The target is a DUF465 domain-containing protein from Motiliproteus.

Target sequence: MKTRKLIDRIRALFDDDLRSSQKNREALEEVLKQLRSKEKKFEAELQQEPSPERREKLEMKIKLVRSQRKKGIEKLKQAQQSAK

Starting nanobody, numbered sequentially along the chain: QVQLVESGGGSVQAGGSLRLSCVASGDVDSIFSAGWFRQAPGKEREGVAALYPEIDDTYYADSVKGRFTVSLDNAKNTVYLQMNSLKPEDTALYYCAASSSVAGGLLDPNNYKYWGQGTQVTVSA

Predicted complex (target, then binder):
């Protein structure tokens, strides 16, 4: 799945009810796993010393993926900590 | 599947230090939390220290706060436990654990799916 489709998918999952739906939590976890795989591919490409233009695009993609992964993990943590 | 291999255990005198390492392999992209657990003879396995690899949240048992530090090297898929000011009551078999789901209660062993074989830590008076 392309990175853009993963970002669209995770944004939709952020709006879903994570507290009451194990299915929704599992869907978010799967997208997070796929985003980690994309992050690693982008990081490996950076190590191959791409053009300055390509480097800038890769760095922006990595920053976006990292930001979305952090947000997704935080939402799952909060959904599990709702008791009390 | 995820495989976990601990190392760094040994014998030290009270007041000493040890650093444990846990290397993860296999489907490491599915790991959302990791932690250290310990079991002394005749006791239940208990949580010692844990973290979420992707955020700055770390958790410690009250008995080890200020003495133990859990940390991560993402490039090596390795979780560390730095143990300082060791006491005889820290003597136990120490296990690394990892979870493929984001659960509450990171120090609860029931929330972890993958376990290492353990490494012995012995602290003499």
């Amino acid at each position: 799945m392309k990175t853009r489709k993963l970002i669209d998918r995770i944004r939709a999952l952020f709006d879903d009810d994570l507290r009451s739906s194990q299915k929704n939590r599992e869907a978010l976890e799967e997208v997070l796993k796929q985003l980690r795989s994309k992050e690693k591919k982008f990081e490996a490409e950076l190590q191959q010393e791409p053009s300055p233009e390509r480097r800038e695009k890769l760095e922006m993609k990595i920053k976006l993926v990292r930001s979305q992964r952090k947000k997704g993990i935080e939402k799952l943590k909060q959904a599990q900590q709702s008791a009390k | 599947q995820v495989q976990l291999v601990e190392s760094g255990g040994g014998s030290v005198q009270a007041g000493g230090s040890l650093r444990l390492s846990c290397v993860a392999s296999g489907d490491v992209d599915s790991i959302f939390s990791a932690g250290w657990f310990r079991q002394a003879p005749g006791k239940e396995r208990e949580g010692v220290a844990a973290l979420y690899p992707e955020i700055d949240d770390t958790y410690y048992a009250d008995s080890v706060k200020g003495r133990f530090t859990v940390s991560l090297d993402n490039a090596k898929n390795t979780v560390y436990l730095q143990m300082n000011s060791l006491k005889p009551e820290d003597t136990a078999l120490y296990y690394c654990a990892a979870s493929s789901s984001v659960a509450g209660g990171l120090l609860d062993p029931n929330n972890y799916k993958y376990w290492g074989q353990g490494t012995q830590v012995t602290v003499s008076a």

All structures and binding effects here are computed estimates that would need confirming by experiment.

Carrying S100R, the nanobody forms a complex that is predicted to be less stable than the starting one. Its Ser100, in CDR3, only grazes the target's Glu29, and arginine does no more, forming no salt bridge. The contacts do not explain the loss, though extra positive charge may be unwelcome near a surface rich in lysine and arginine. The starting design remains the running best.

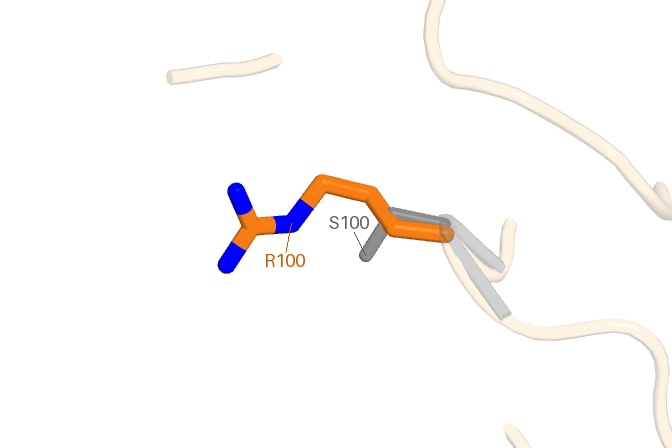
S100R, with the old side chain in gray and the new one in orange; target residues, blue in these close-ups, are too distant to be drawn here. Only one of the repeated predictions is pictured each time, with dashes for its possible hydrogen bonds; the text goes by what most predictions agree on, which may be fewer bonds.

Following D27R/F32D, the computed complex is far less stable. In CDR1 of the running best, Asp27 forms a salt bridge with the target's Lys33, and Phe32 rests against the target's Glu29, Leu32 and Ile73. The variant has no reliable placement on the target, so its contacts cannot be read. One change sets a positive charge opposite a lysine and the other swaps a nonpolar ring for an acid. Either could be responsible, and both are dropped.

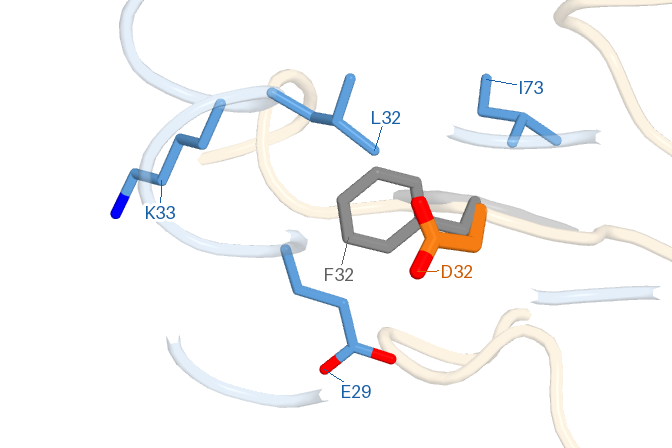
F32D, laid onto the earlier design's pose, with target residues Glu29, Leu32, Lys33 and Ile73.

With I55L, the binder is predicted to outperform the running best. This CDR2 position lies against the target's Lys70 and Ile73 both before and after the change. Leucine is as large and as nonpolar as isoleucine but branches farther from the backbone, so the gain may come from a more comfortable fit against the same partners. I55L is carried forward.

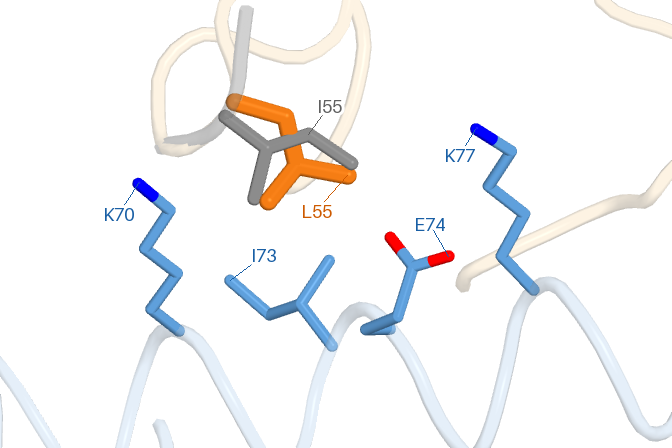
I55L with target residues Lys70, Ile73, Glu74 and Lys77.

The V102E variant's modelled grip on the target is much looser than before. Val102, in CDR3, sits against the target's Leu76 and Lys77 while its backbone hydrogen-bonds to the target's Glu29 and Gln80. With glutamate, no convincing binding arrangement emerges. A likely reason is that a charged group is costly to shield from water beside a leucine, especially with another acid close by. Valine stays.

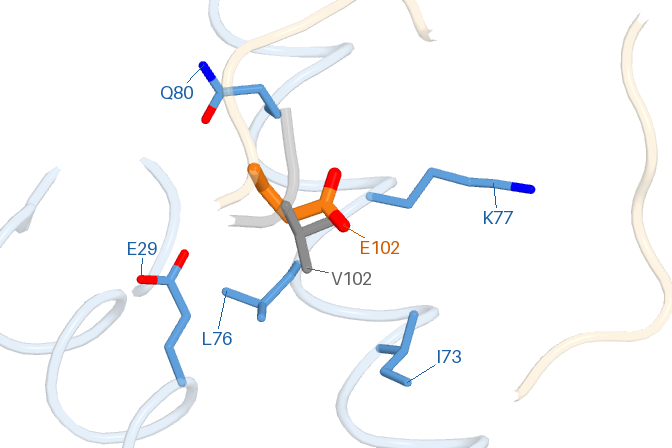
V102E with target residues Glu29, Ile73, Leu76, Lys77 and Gln80.

Grafting F32E/S101P onto the running best greatly loosens its predicted grip. The new Glu32 forms salt bridges with the target's Arg36 and Arg69 and still touches Ile73, but gives up the phenylalanine's contacts with Glu29 and Leu32. Pro101 meets the target's Leu76, where serine only brushed Glu29. Elsewhere, the binder's Ile31 gains a backbone hydrogen bond to Arg36, but its Val102 loses the one to Glu29 and its Ser30 leaves Lys33. New salt bridges evidently do not guarantee a better design. Lost ring packing or a loop constrained by proline could be the cause, and neither change is kept.

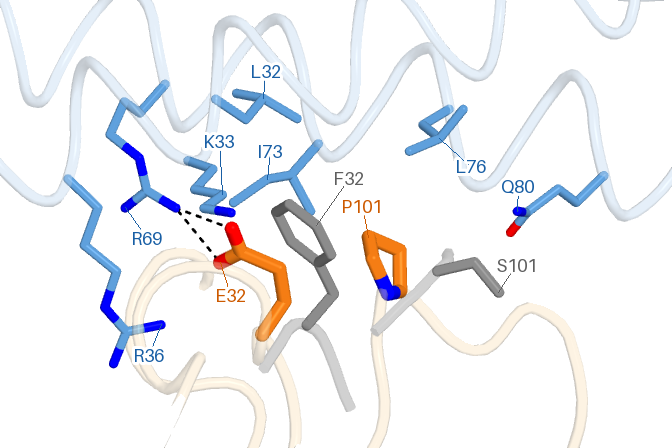
F32E/S101P with target residues including Leu32, Arg36, Arg69, Ile73 and Leu76.

Carrying F32Y/Y52D, the complex appears far less stable in the prediction, with no dependable pose. Tyrosine adds a hydroxyl to the ring that lay against the target's Glu29, Leu32 and Ile73. In CDR2, aspartate removes the ring that lay against the target's Lys77. An acid near a lysine might sound attractive, but much of a lysine side chain is hydrocarbon, which a short carboxylate covers poorly. The two effects cannot be separated, and the pair is discarded.

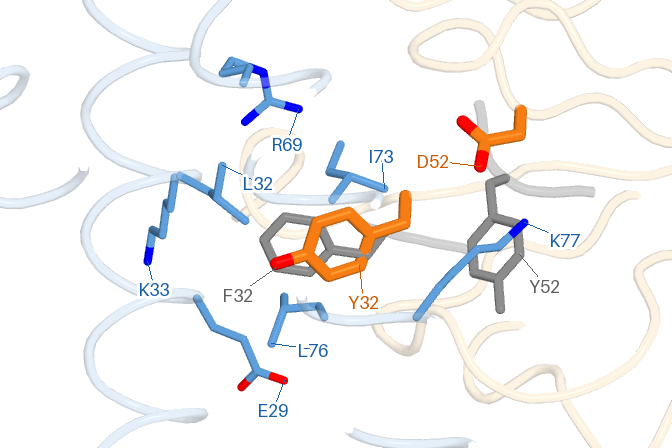
F32Y/Y52D with target residues including Glu29, Leu32, Ile73 and Lys77.

Following D29R, the modelled complex is about equally stable. The binder's Asp29, in CDR1, lies against the target's Arg36 and Lys40 and forms a salt bridge with the latter. Arginine loses Lys40, but stays beside Arg36 and hydrogen-bonds to the target's Ser37. The new contact may offset the old, and tolerance of a charge reversal suggests that this salt bridge is dispensable. The running best keeps Asp29.

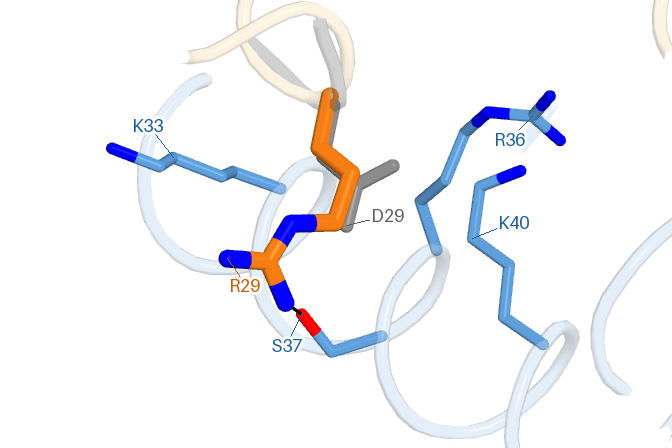
D29R with target residues Lys33, Arg36, Ser37 and Lys40.

With S101A, the binder is expected to roughly match the running best. Serine and alanine alike make only glancing contact with the target's Glu29. The serine hydroxyl therefore seems to contribute little at this CDR3 position, and the change is not adopted.

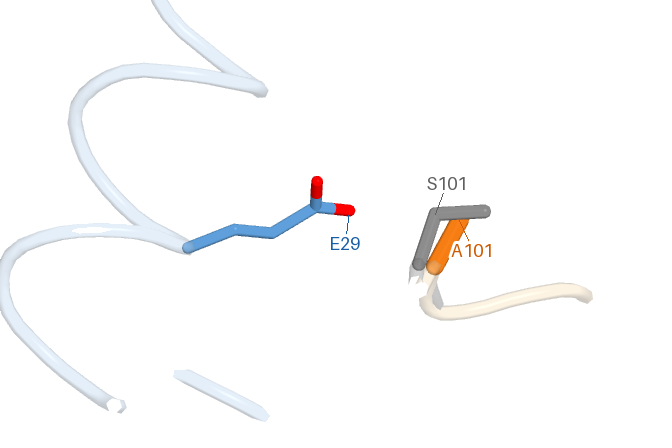
S101A with the target's Glu29.

The Y52N variant's predicted grip is looser than before. The binder's Tyr52 leans on the target's Lys77, whereas asparagine loses that contact and scarcely reaches the target's Ile73. The binder's Asp57 also ceases to crowd the like-charged Glu74 of the target, but that does not rescue the variant. Position 52 seems to need enough nonpolar surface to reach across to the target, so tyrosine is retained at this step.

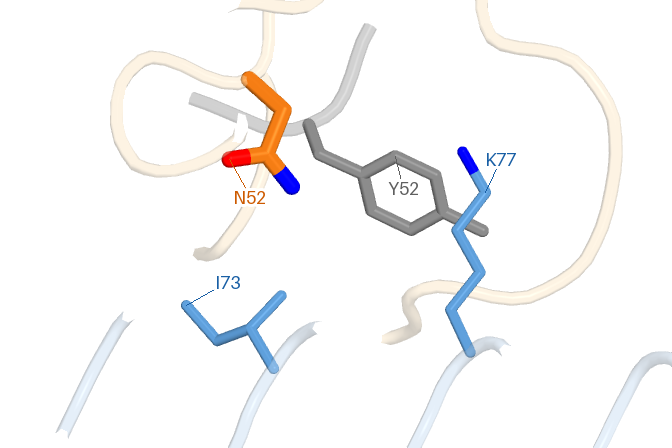
Y52N with target residues Ile73 and Lys77.

Grafting S100G onto the running best leaves its computed grip essentially unchanged. Glycine, like serine, sits at the fringe of the target's Glu29. Read alongside S100R, this suggests that the serine side chain adds little, although a large positive replacement can still do harm. Serine stays.

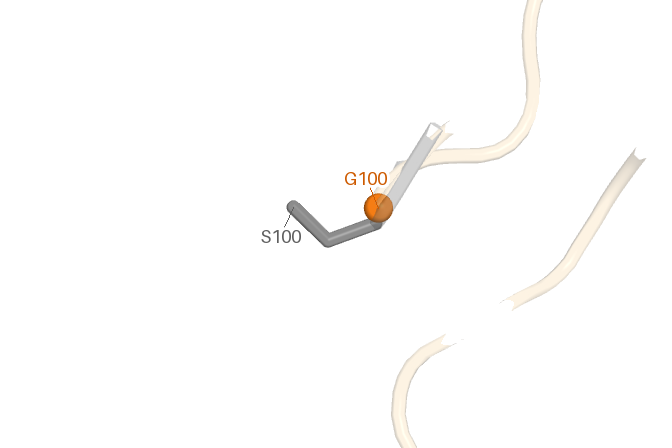
S100G, with no target residue close enough to be drawn.

Carrying G104Q, the predicted complex appears about as stable as the running best. Gly104, in CDR3, hardly meets the target's Gln80. Glutamine reaches both Gln80 and Gln81 and hydrogen-bonds to the backbone of the target's Lys77, while the binder's Val102 picks up Ile73. These extra contacts bring no clear benefit, perhaps because holding a long, flexible side chain still has a cost of its own. The change is set aside.

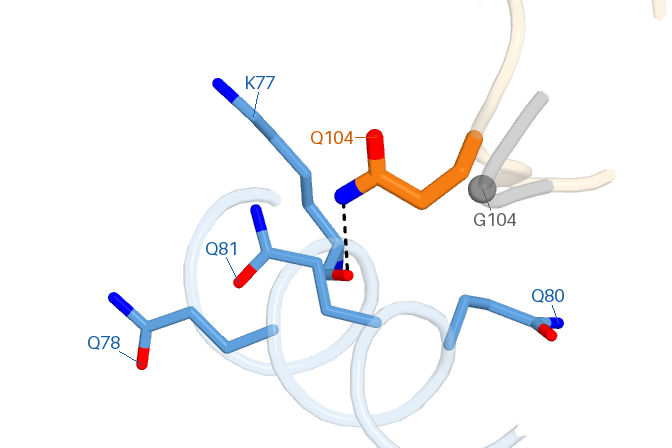
G104Q with target residues Lys77, Gln78, Gln80 and Gln81.

Following V102I, the complex is computed to be less stable. The backbone hydrogen bonds to the target's Glu29 and Gln80 survive, as does contact with Leu76, but the side chain now meets Ile73 in place of Lys77. The binder's Asp29 also gains a salt bridge with the target's Arg36. Since a single added carbon is unfavorable, and glutamate much more so, the site probably suits a compact nonpolar residue. Val102 is kept.

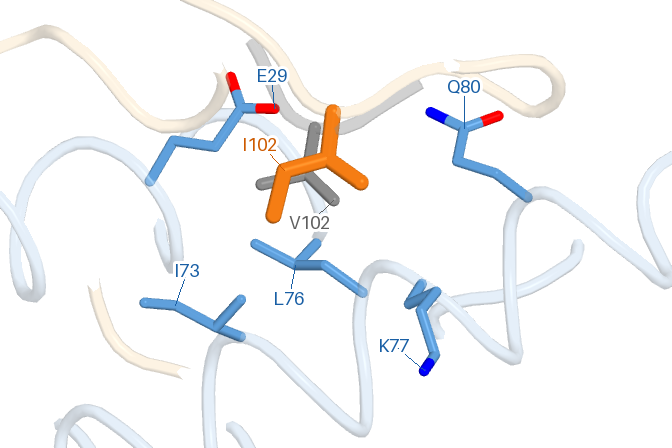
V102I with target residues Glu29, Ile73, Leu76, Lys77 and Gln80.

With E54Q/G104L, the binder is predicted to underperform the running best. Glu54, in CDR2, rests against the target's Arg69 and Ile73 and forms a salt bridge with Arg69. Glutamine preserves the packing but lacks the charge for the bridge. Leu104 adds contact with the target's Gln80 and Gln81, and the binder's Asp29 and Ile31 gain polar links to Arg36. The missing salt bridge is a plausible cause, though this step cannot separate it from the leucine. Neither change is retained.

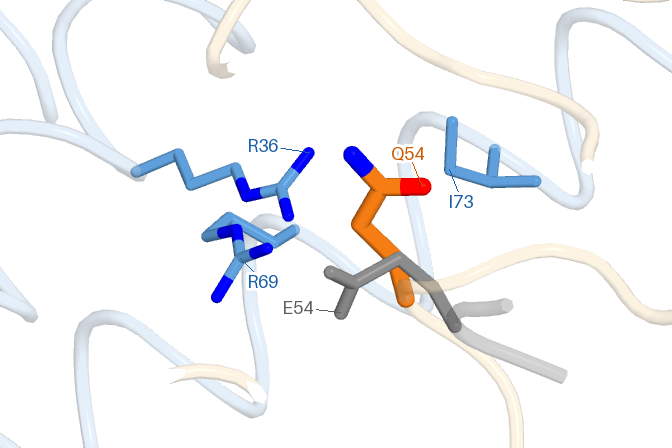
E54Q with target residues Arg36, Arg69 and Ile73.

The E54L variant's grip is modelled as looser than before. Leucine touches the target's Arg69, Lys70 and Ile73 but cannot form the salt bridge. CDR1 adjusts too: Val28, Asp29 and Ile31 gain polar links to the target's Arg36, while Phe32 loses Ile73. With position 54 changed alone, the case is stronger that its negative charge matters and that nonpolar packing is no substitute. Glutamate stays.

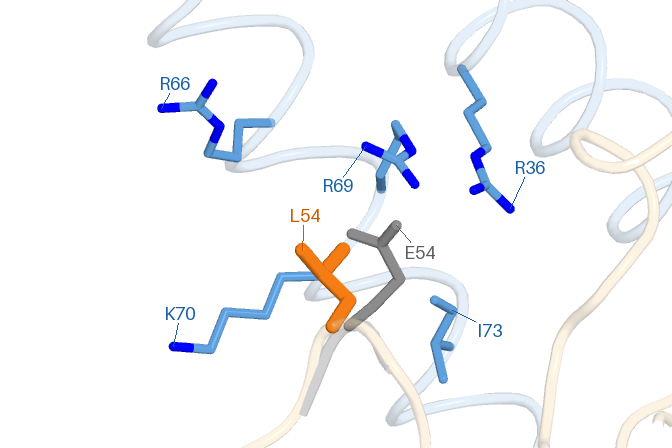
E54L with target residues Arg36, Arg66, Arg69, Lys70 and Ile73.

Grafting D57E onto the running best improves its predicted grip. Asp57, in CDR2, forms a salt bridge with the target's Lys77 but also lies close to the target's Glu74, which carries the same negative charge. Glutamate keeps the bridge without that close approach. Its extra carbon probably lets the carboxylate settle where it is attracted with less repulsion. D57E joins I55L in the running best.

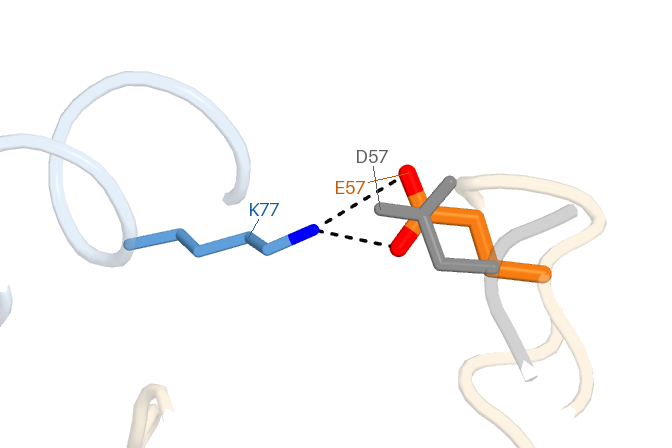
D57E with the target's Lys77.

Carrying E54R, the computed complex appears far less stable than the running best. The glutamate paired with the target's Arg69 becomes an arginine, and the binder no longer finds a credible position on the target. Repulsion from Arg69 and nearby basic residues is the likely explanation. It fits the series at this position, where neutral replacements accompany a loss and the opposite charge a larger one. The change is dropped.

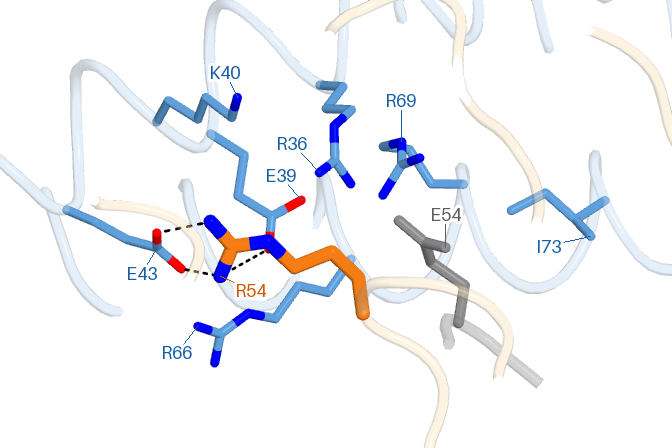
E54R with target residues including Arg36, Lys40, Arg66, Arg69 and Ile73.

Following Y52L/G104N, the complex is predicted to be more stable. Leu52 keeps the tyrosine's contact with the target's Lys77 and adds Ile73, consistent with a preference for nonpolar bulk here. Where Gly104 had no consistent contact, asparagine hydrogen-bonds to the backbone of Lys77 and lies against the target's Gln80 and Gln81. The binder's Ser30 loses contact with Lys33. Glutamine made similar contacts at position 104 without a gain, which hints at a role for the leucine, but neither change is tested alone. Both are carried forward.

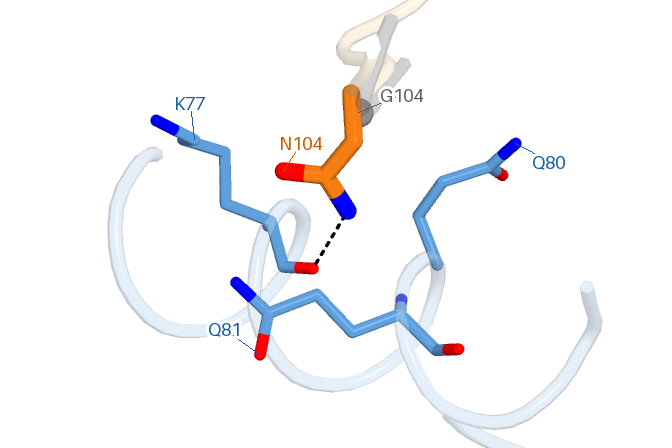
G104N with target residues Lys77, Gln80 and Gln81.

The best design overall carries Y52L/I55L/D57E/G104N and is predicted to bind far better than the starting nanobody, with a confidently modelled interface.

Final sequence: QVQLVESGGGSVQAGGSLRLSCVASGDVDSIFSAGWFRQAPGKEREGVAALLPELDETYYADSVKGRFTVSLDNAKNTVYLQMNSLKPEDTALYYCAASSSVANGLLDPNNYKYWGQGTQVTVSA

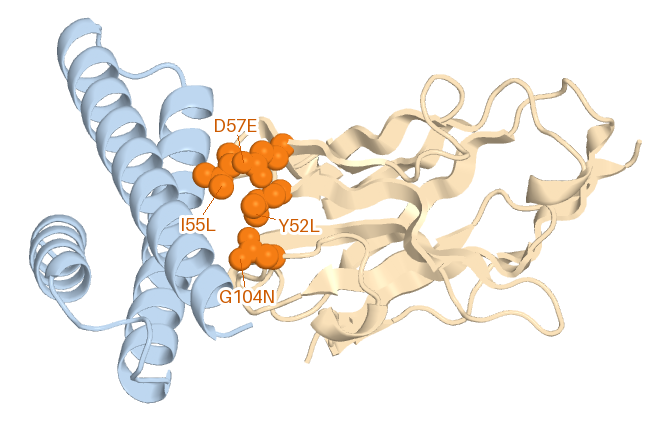
The final complex, with the target in pale blue, the binder in pale orange and the side chains that differ from the start as orange spheres.

On this helical, largely basic surface, the predictions favor nonpolar packing around the target's Ile73, with well-placed acids alongside. The binder's Phe32 covers Leu32 and Ile73, leucines at 52 and 55 meet Ile73 and its neighboring lysines, and Val102 fits against Ile73, Leu76 and Lys77. Glutamate is preferred at 54, to pair with Arg69, and at 57, to pair with Lys77 while clearing Glu74. The binder's Asp27 pairs with Lys33 and its Asn104 reaches the Lys77 backbone, though their individual worth is unresolved. In the final model, the binder's Tyr59 and framework Asn74 also hydrogen-bond to Lys77 and Arg36, respectively, but are never varied.

The predictions tolerate arginine at binder position 29 and small residues at 100 and 101. They disfavor losing or reversing the charge at 54, a short polar residue at 52, a larger or charged one at 102, and arginine at 100. Phe32 is best left alone, since every variant replacing it fares far worse in the models, albeit always alongside a second change.